Designing a minibinder against an RsbRD N-terminal domain protein

A tryptophan sits among leucines on the helical surface addressed here, with an arginine nearby and an aspartate in an adjoining loop. The target is a bacterial RsbT co-antagonist protein RsbRD N-terminal domain-containing protein, possibly just one domain of it. Every structure and binding effect described here is predicted by computation, and none is measured.

Target sequence: MISQKFVELIEKNAEKLAKAWLQDVRKNVHTPTYHTFDEDLLYGRAFNMYKNLSQWLNVQTPKEQTTKYYLKYGKDRCLEGFPLPELIYSFILYRRHLWLFILHSGFLDTAYELLRGLELNNRVILFFDRALHSMALGYEQCPKKK

Starting binder: DTYEENLATLLRHLRDAVKADIRLNYYRAKLKKNGGSSGKRGRYYAHKAAIYGAEFRKARRAFLRLFARKFAGNEDYQ

Backbone model:
Amino acid sequence: MISQKFVELIEKNAEKLAKAWLQDVRKNVHTPTYHTFDEDLLYGRAFNMYKNLSQWLNVQTPKEQTTKYYLKYGKDRCLEGFPLPELIYSFILYRRHLWLFILHSGFLDTAYELLRGLELNNRVILFFDRALHSMALGYEQCPKKK
Amino acid sequence: DTYEENLATLLRHLRDAVKADIRLNYYRAKLKKNGGSSGKRGRYYAHKAAIYGAEFRKARRAFLRLFARKFAGNEDYQ
Repeated sequence: MISQKFVELIEKNAEKLAKAWLQDVRKNVHTPTYHTFDEDLLYGRAFNMYKNLSQWLNVQTPKEQTTKYYLKYGKDRCLEGFPLPELIYSFILYRRHLWLFILHSGFLDTAYELLRGLELNNRVILFFDRALHSMALGYEQCPKKK
Repeated sequence: DTYEENLATLLRHLRDAVKADIRLNYYRAKLKKNGGSSGKRGRYYAHKAAIYGAEFRKARRAFLRLFARKFAGNEDYQ
């Protein structure tokens, strides 16, 4: 089970995490559509992602809730014109910045915390695998224009 | 290096960190009961705590570097 400290750390730092993600996608060679998209909307999505990530990592969160949310997420991004490879890469970057923040946080300083970090990573992988699969399904439901 | 080789190495680093931490805590408790590092016993306990503290930091650093690079998607982590 993910410790309460990791949950609180993520929730308290969603603004910092979202800013780091935003700085990356606005210059990243793999996310060119993100370079010119509305910055305030992108920040809001990243903030919402990190603020609710602890909820998604909770073992009590129903799988259907995650599937339904990310199915809609994928469809909406398709309607906005984001190519699927860029959308996937933006999620890879969500995970990258999560771990860069945690690695520099001072919350991996004891042997017990190292073990909890490994447990956290297993849950992060599971969540992102489910989210990416659901997002791809939703993207396929997109009524493409023209 | 295979996934299995990386995982075995990661778990070895974790094991080393846990073993060092247990020994460190033992000597820190002895040092506290001694009232600090004064005297022959106090210097011995302080010396042992320093050794296992260094072992812990080494194992922690090795664990975190491998974890970041091979398991957390940060291949350029140093």

Each variant is compared with the parent sequence, the best design up to that point. Replacements are always in the 78-residue binder, and every residue numbered above 78 belongs to the target.

Problem 1. Binder L64, in helix 2, rests against target L108 and L114. What follows from L to R at position 64? Solution. Computed binding stays about level, and the parent sequence stands. R64 trades those nonpolar contacts for a salt bridge with D109. Binder R60 moves its hydrogen bond from the backbone of L108 to that of D109, A68 leaves L103, and the backbone of F71 loses its hydrogen bond to N121. Gains and losses seem to cancel.

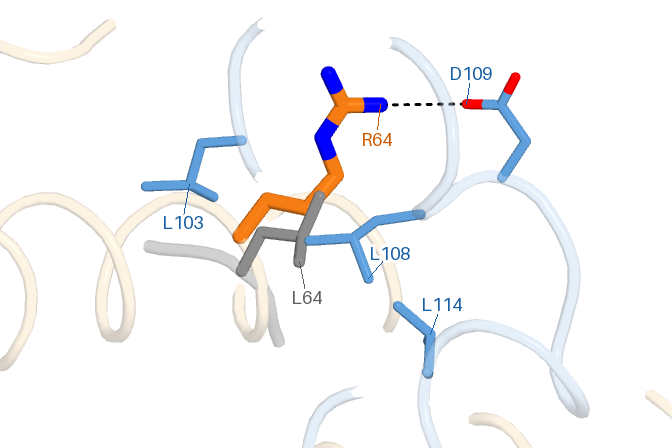
L to R at position 64 beside target L103, L108, D109 and L114, with the old side chain gray, the new one orange and target residues blue. Dashes in these pictures mark polar contacts in a single prediction; only those that persist from model to model count as bonds in the text.

Problem 2. Binder F56, also in helix 2, covers target D109, T110 and A111. What if F to E at position 56 accompanies L to I at position 64, beside L108 and L114? Solution. The predicted effect is negative, and the variant cannot be placed reliably on the target. Glutamate may be repelled by D109, and isoleucine may fit poorly, but the two effects cannot be separated.

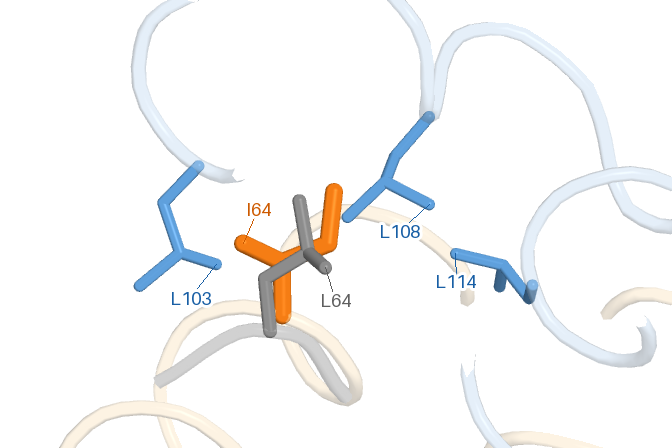
L to I at position 64, with target L103, L108 and L114.

Problem 3. Binder L10, in helix 1, only grazes target L118. How does L to F at position 10 fare? Solution. Computed binding goes down, with no dependable model of the complex. The ring may be too bulky for this spot, though there are no contacts to confirm it.

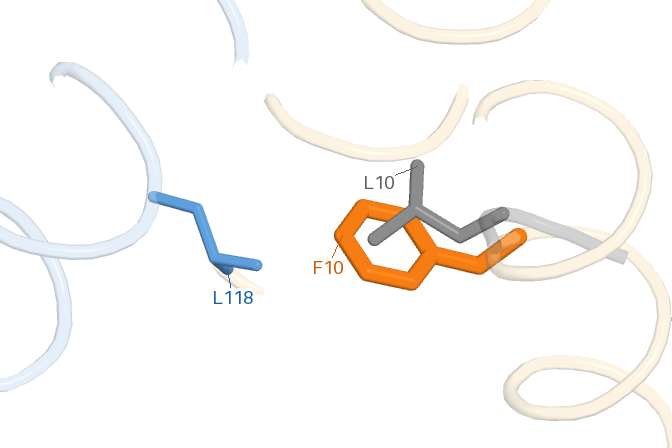
L to F at position 10, with target L118.

Problem 4. Binder D21, in helix 1, touches target A111. R60, in helix 2, forms a salt bridge with D109, hydrogen-bonds to the L108 backbone and leans on L114. What comes of D to L at position 21 with R to I at position 60? Solution. Down goes computed binding, and the docking becomes uncertain. Isoleucine can make neither of arginine's polar bonds, a plausible cause, although position 21 may contribute.

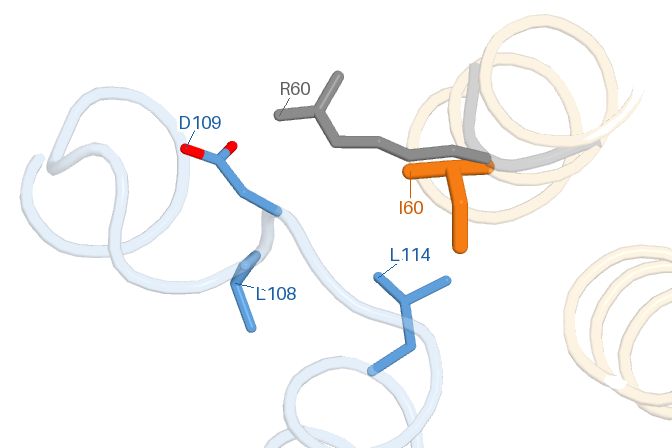
R to I at position 60, laid onto the parent's pose, with target L108, D109 and L114.

Problem 5. With F56 lying across target D109, T110 and A111, what does F to L at position 56 do alone? Solution. Its predicted effect is negative, and no trustworthy arrangement emerges. Since leucine is also nonpolar, the ring's broad, flat shape probably matters.

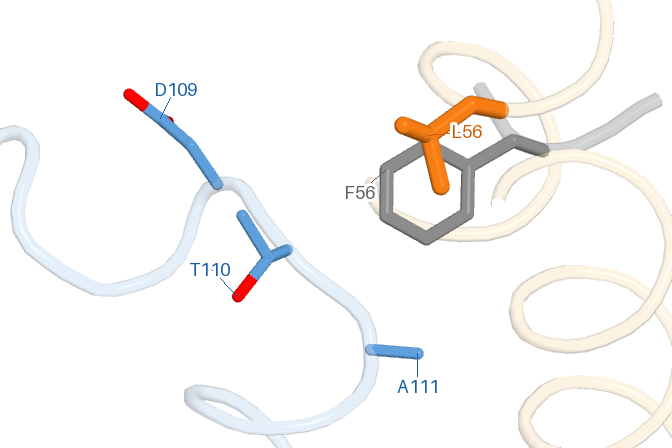
F to L at position 56, with target D109, T110 and A111.

Problem 6. Binder L10 brushes target L118, and D21 meets A111. What happens with L to K at position 10 and D to K at position 21? Solution. This pair sends computed binding down and leaves the binder's placement unresolved. A charge beside nonpolar L118 could be costly, but either lysine might be responsible.

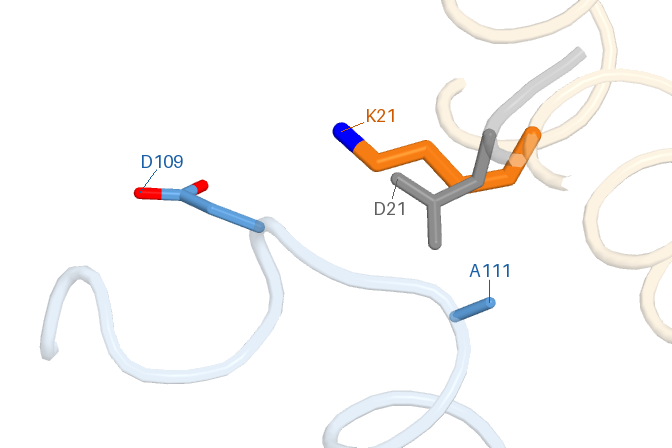
D to K at position 21, with target D109 and A111.

Problem 7. Binder L14, in helix 1, contacts target L114, while F56 covers D109 through A111. What is the effect of L to W at position 14 with F to M at position 56? Solution. The predicted effect is negative, without a credible docked structure. Tryptophan may crowd L114, and flexible methionine may be a poor substitute for a ring.

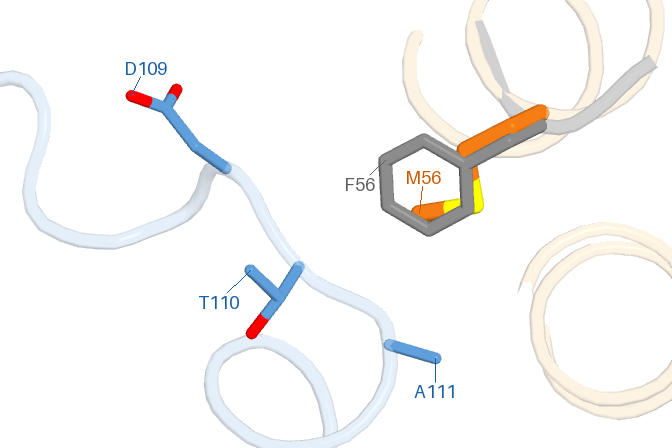
F to M at position 56, with target D109, T110 and A111.

Problem 8. Binder D21 touches target A111, and F63, in helix 2, lies against L114. What results from D to E at position 21 with F to Y at position 63? Solution. Computed binding goes up sharply, and this variant becomes the parent sequence. E21 hydrogen-bonds to the A111 backbone, while Y63 keeps its contact with L114 and hydrogen-bonds to that residue's backbone. Binder L10 also settles against L118, and F67 against G117. The longer acid and the added hydroxyl appear to reach backbone groups their predecessors miss, though neither replacement is tested alone.

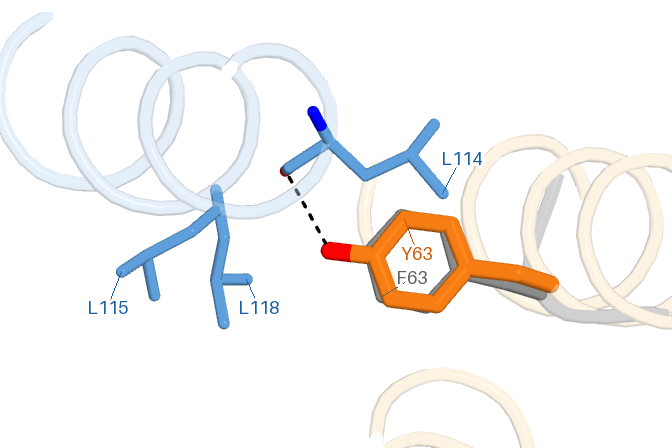
F to Y at position 63, with target L114, L115 and L118.

Problem 9. Binder A72, late in helix 2, touches target W99, and N74, in the following loop, meets R96 and L100. How do A to G at position 72 and N to F at position 74 perform? Solution. Computed binding goes down. G72 only skims R95 and W99, F74 contacts just L100, and binder A68 leaves L103. Glycine probably removes support against W99 and may loosen the helix.

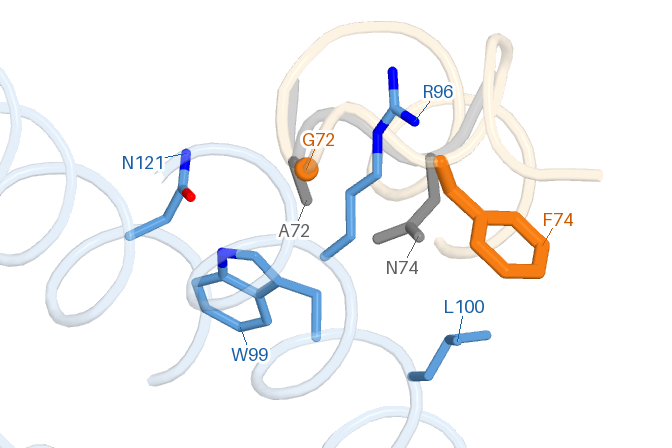
A to G at position 72 and N to F at position 74, with target R96, W99, L100 and N121.

Problem 10. Again A72 touches target W99, and N74 meets R96 and L100. What about A to L at position 72 with N to F at position 74? Solution. The predicted effect is positive, and both replacements enter the parent sequence. L72 rests on W99 and L103, F74 spreads over R96, W99, L100 and L103, and E21 fits more closely against A111. This comes despite losing the A68 contact with L103, the F71 hydrogen bond to N121 and the D76 salt bridge with R96. Only position 72 differs from the previous variant, so leucine makes the difference between them, perhaps by helping seat the ring.

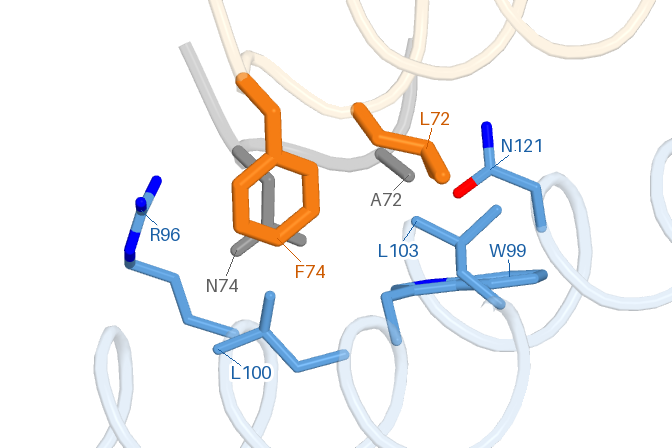
A to L at position 72 and N to F at position 74, with target R96, W99, L100, L103 and N121.

Problem 11. Binder E21 touches target T110 and A111 and hydrogen-bonds to the latter's backbone; L72 spans W99 and L103. What follows from E to Y at position 21 with L to I at position 72? Solution. Computed binding goes down steeply. Y21 keeps the same neighbors without the hydrogen bond, and I72 retains W99 but misses L103. Either loss could matter.

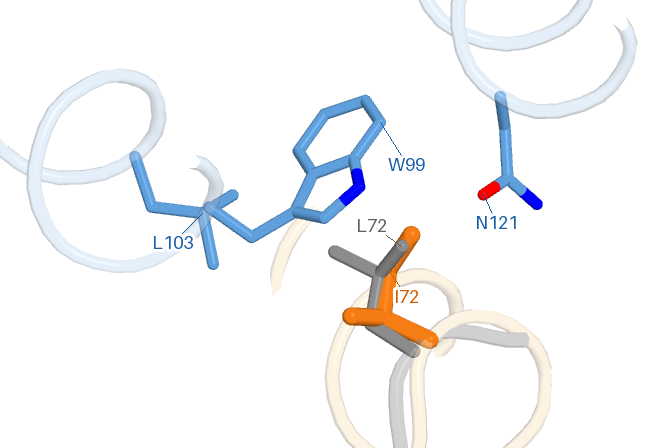
L to I at position 72, with target W99, L103 and N121.

Problem 12. Binder E21 bonds to the A111 backbone, and F74 covers target R96, W99, L100 and L103. What do E to F at position 21 and F to M at position 74 bring? Solution. The predicted effect is strongly negative. F21 touches T110 and A111 but cannot make the hydrogen bond, and M74 holds only L100 and L103. Binder L10, L14 and L72 also lose contact with L118, L115 and L103, respectively. Both ends of the interface seem to suffer.

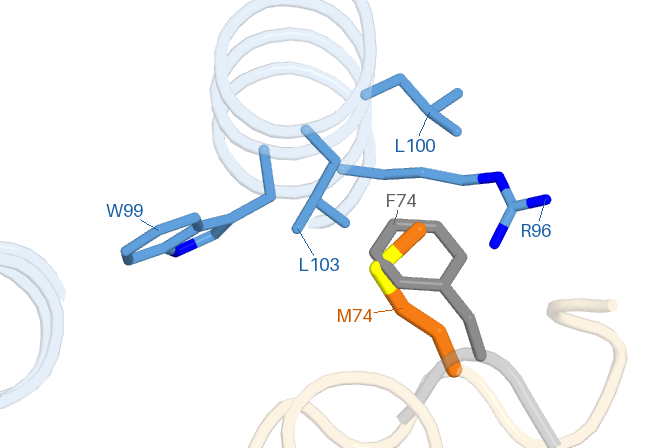
F to M at position 74, with target R96, W99, L100 and L103.

Problem 13. Binder R60 engages target L108, D109 and L114, while F67, in helix 2, sits against W99, L118 and N121. What happens with R to G at position 60 and F to V at position 67? Solution. Computed binding goes far down, and the complex cannot be modelled with confidence. Removing arginine's polar bonds and shrinking a central ring probably strips away anchors, in unknown shares.

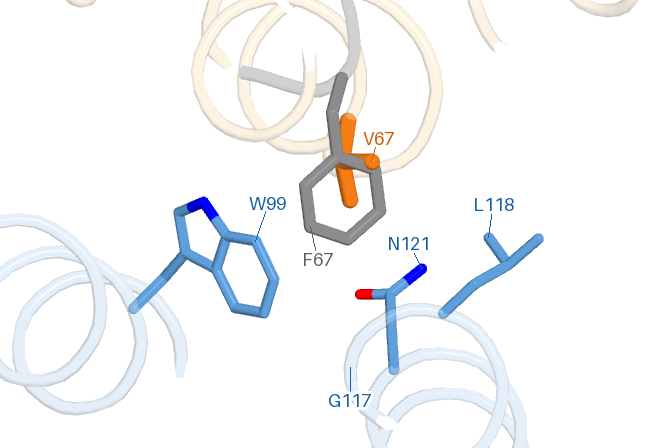
F to V at position 67, with target W99, G117, L118 and N121.

Problem 14. Binder V18, in helix 1, presses against target A111. What does V to S at position 18 do? Solution. Computed binding goes up, and S18 joins the parent sequence. Serine makes only glancing contact with A111, so the contacts do not explain the gain. A smaller side chain might ease crowding.

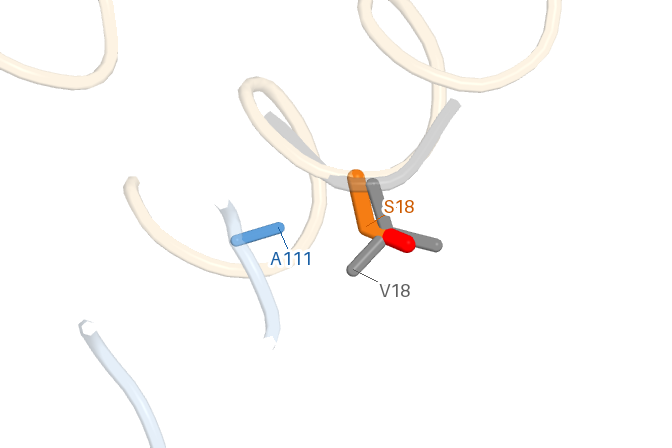
V to S at position 18, with target A111.

Problem 15. Binder F74 lies over target R96, W99, L100 and L103. How does F to Y at position 74 compare? Solution. Here the predicted effect is negative. Y74 keeps R96 and W99 but loses both leucines. Its hydroxyl may be awkward to bury on this nonpolar patch, shifting the ring.

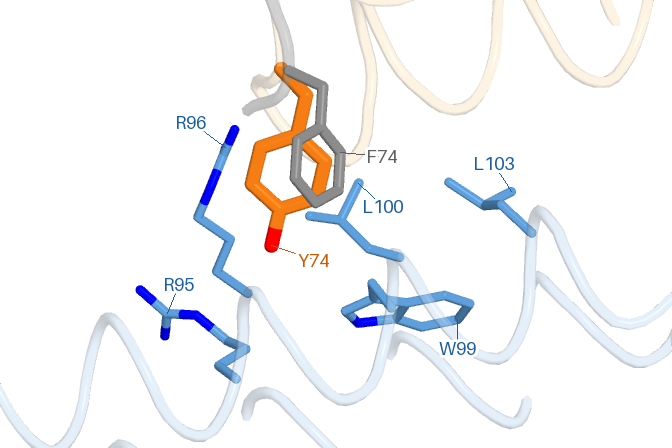
F to Y at position 74, with target R95, R96, W99, L100 and L103.

Problem 16. Binder F67 meets target W99, L118 and N121, and F74 meets R96, W99, L100 and L103. What comes of F to A at position 67 with F to M at position 74? Solution. The result is a strongly negative predicted effect. A67 makes no lasting contact, M74 reaches only L100 and L103, and L72 leaves L103. Binder L64 gains L103, Y77 gains L100 and D76 regains its salt bridge with R96, but these apparently cannot compensate for removing both rings from W99.

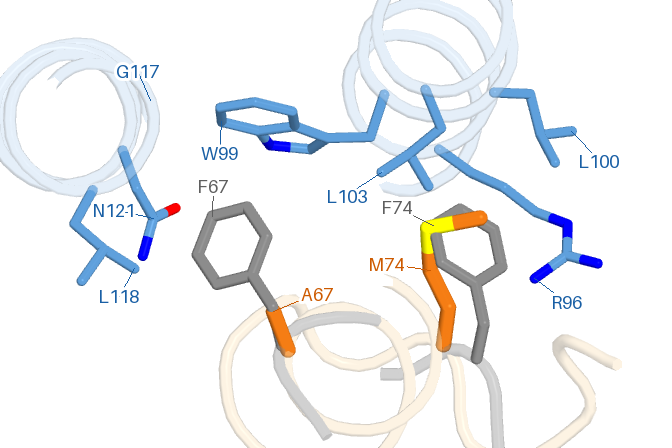
F to A at position 67 and F to M at position 74, with target R96, W99, L100, L103, G117, L118 and N121.

The best design is variant 14, carrying S18, E21, Y63, L72 and F74. Its computed binding is far above the starting binder's, and its interface is predicted with confidence.

Final binder: DTYEENLATLLRHLRDASKAEIRLNYYRAKLKKNGGSSGKRGRYYAHKAAIYGAEFRKARRAYLRLFARKFLGFEDYQ

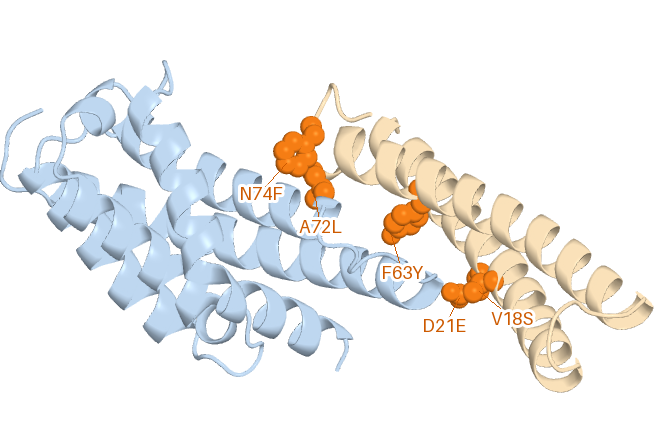
The final complex, with the target pale blue, the binder pale orange and side chains that differ from the start as orange spheres.

The predictions favor nonpolar coverage of target W99 and its neighboring leucines, supplied by phenylalanines at binder positions 67 and 74 and leucine at 72. Binder L10, L14, L64 and Y77 extend that coverage, although position 64 tolerates arginine. Around target residues 108 to 114, the predictions favor a ring at 56, arginine at 60 to pair with D109, and glutamate at 21 and tyrosine at 63 to reach the backbone. Serine is preferred to valine at 18.

On single replacements, the predictions argue against phenylalanine at 10, leucine at 56 and tyrosine at 74. With less certainty, because the evidence comes from pairs, they also discourage rings at 21, tryptophan at 14, glycine or isoleucine at 72, methionine at 74, and giving up R60 or F67.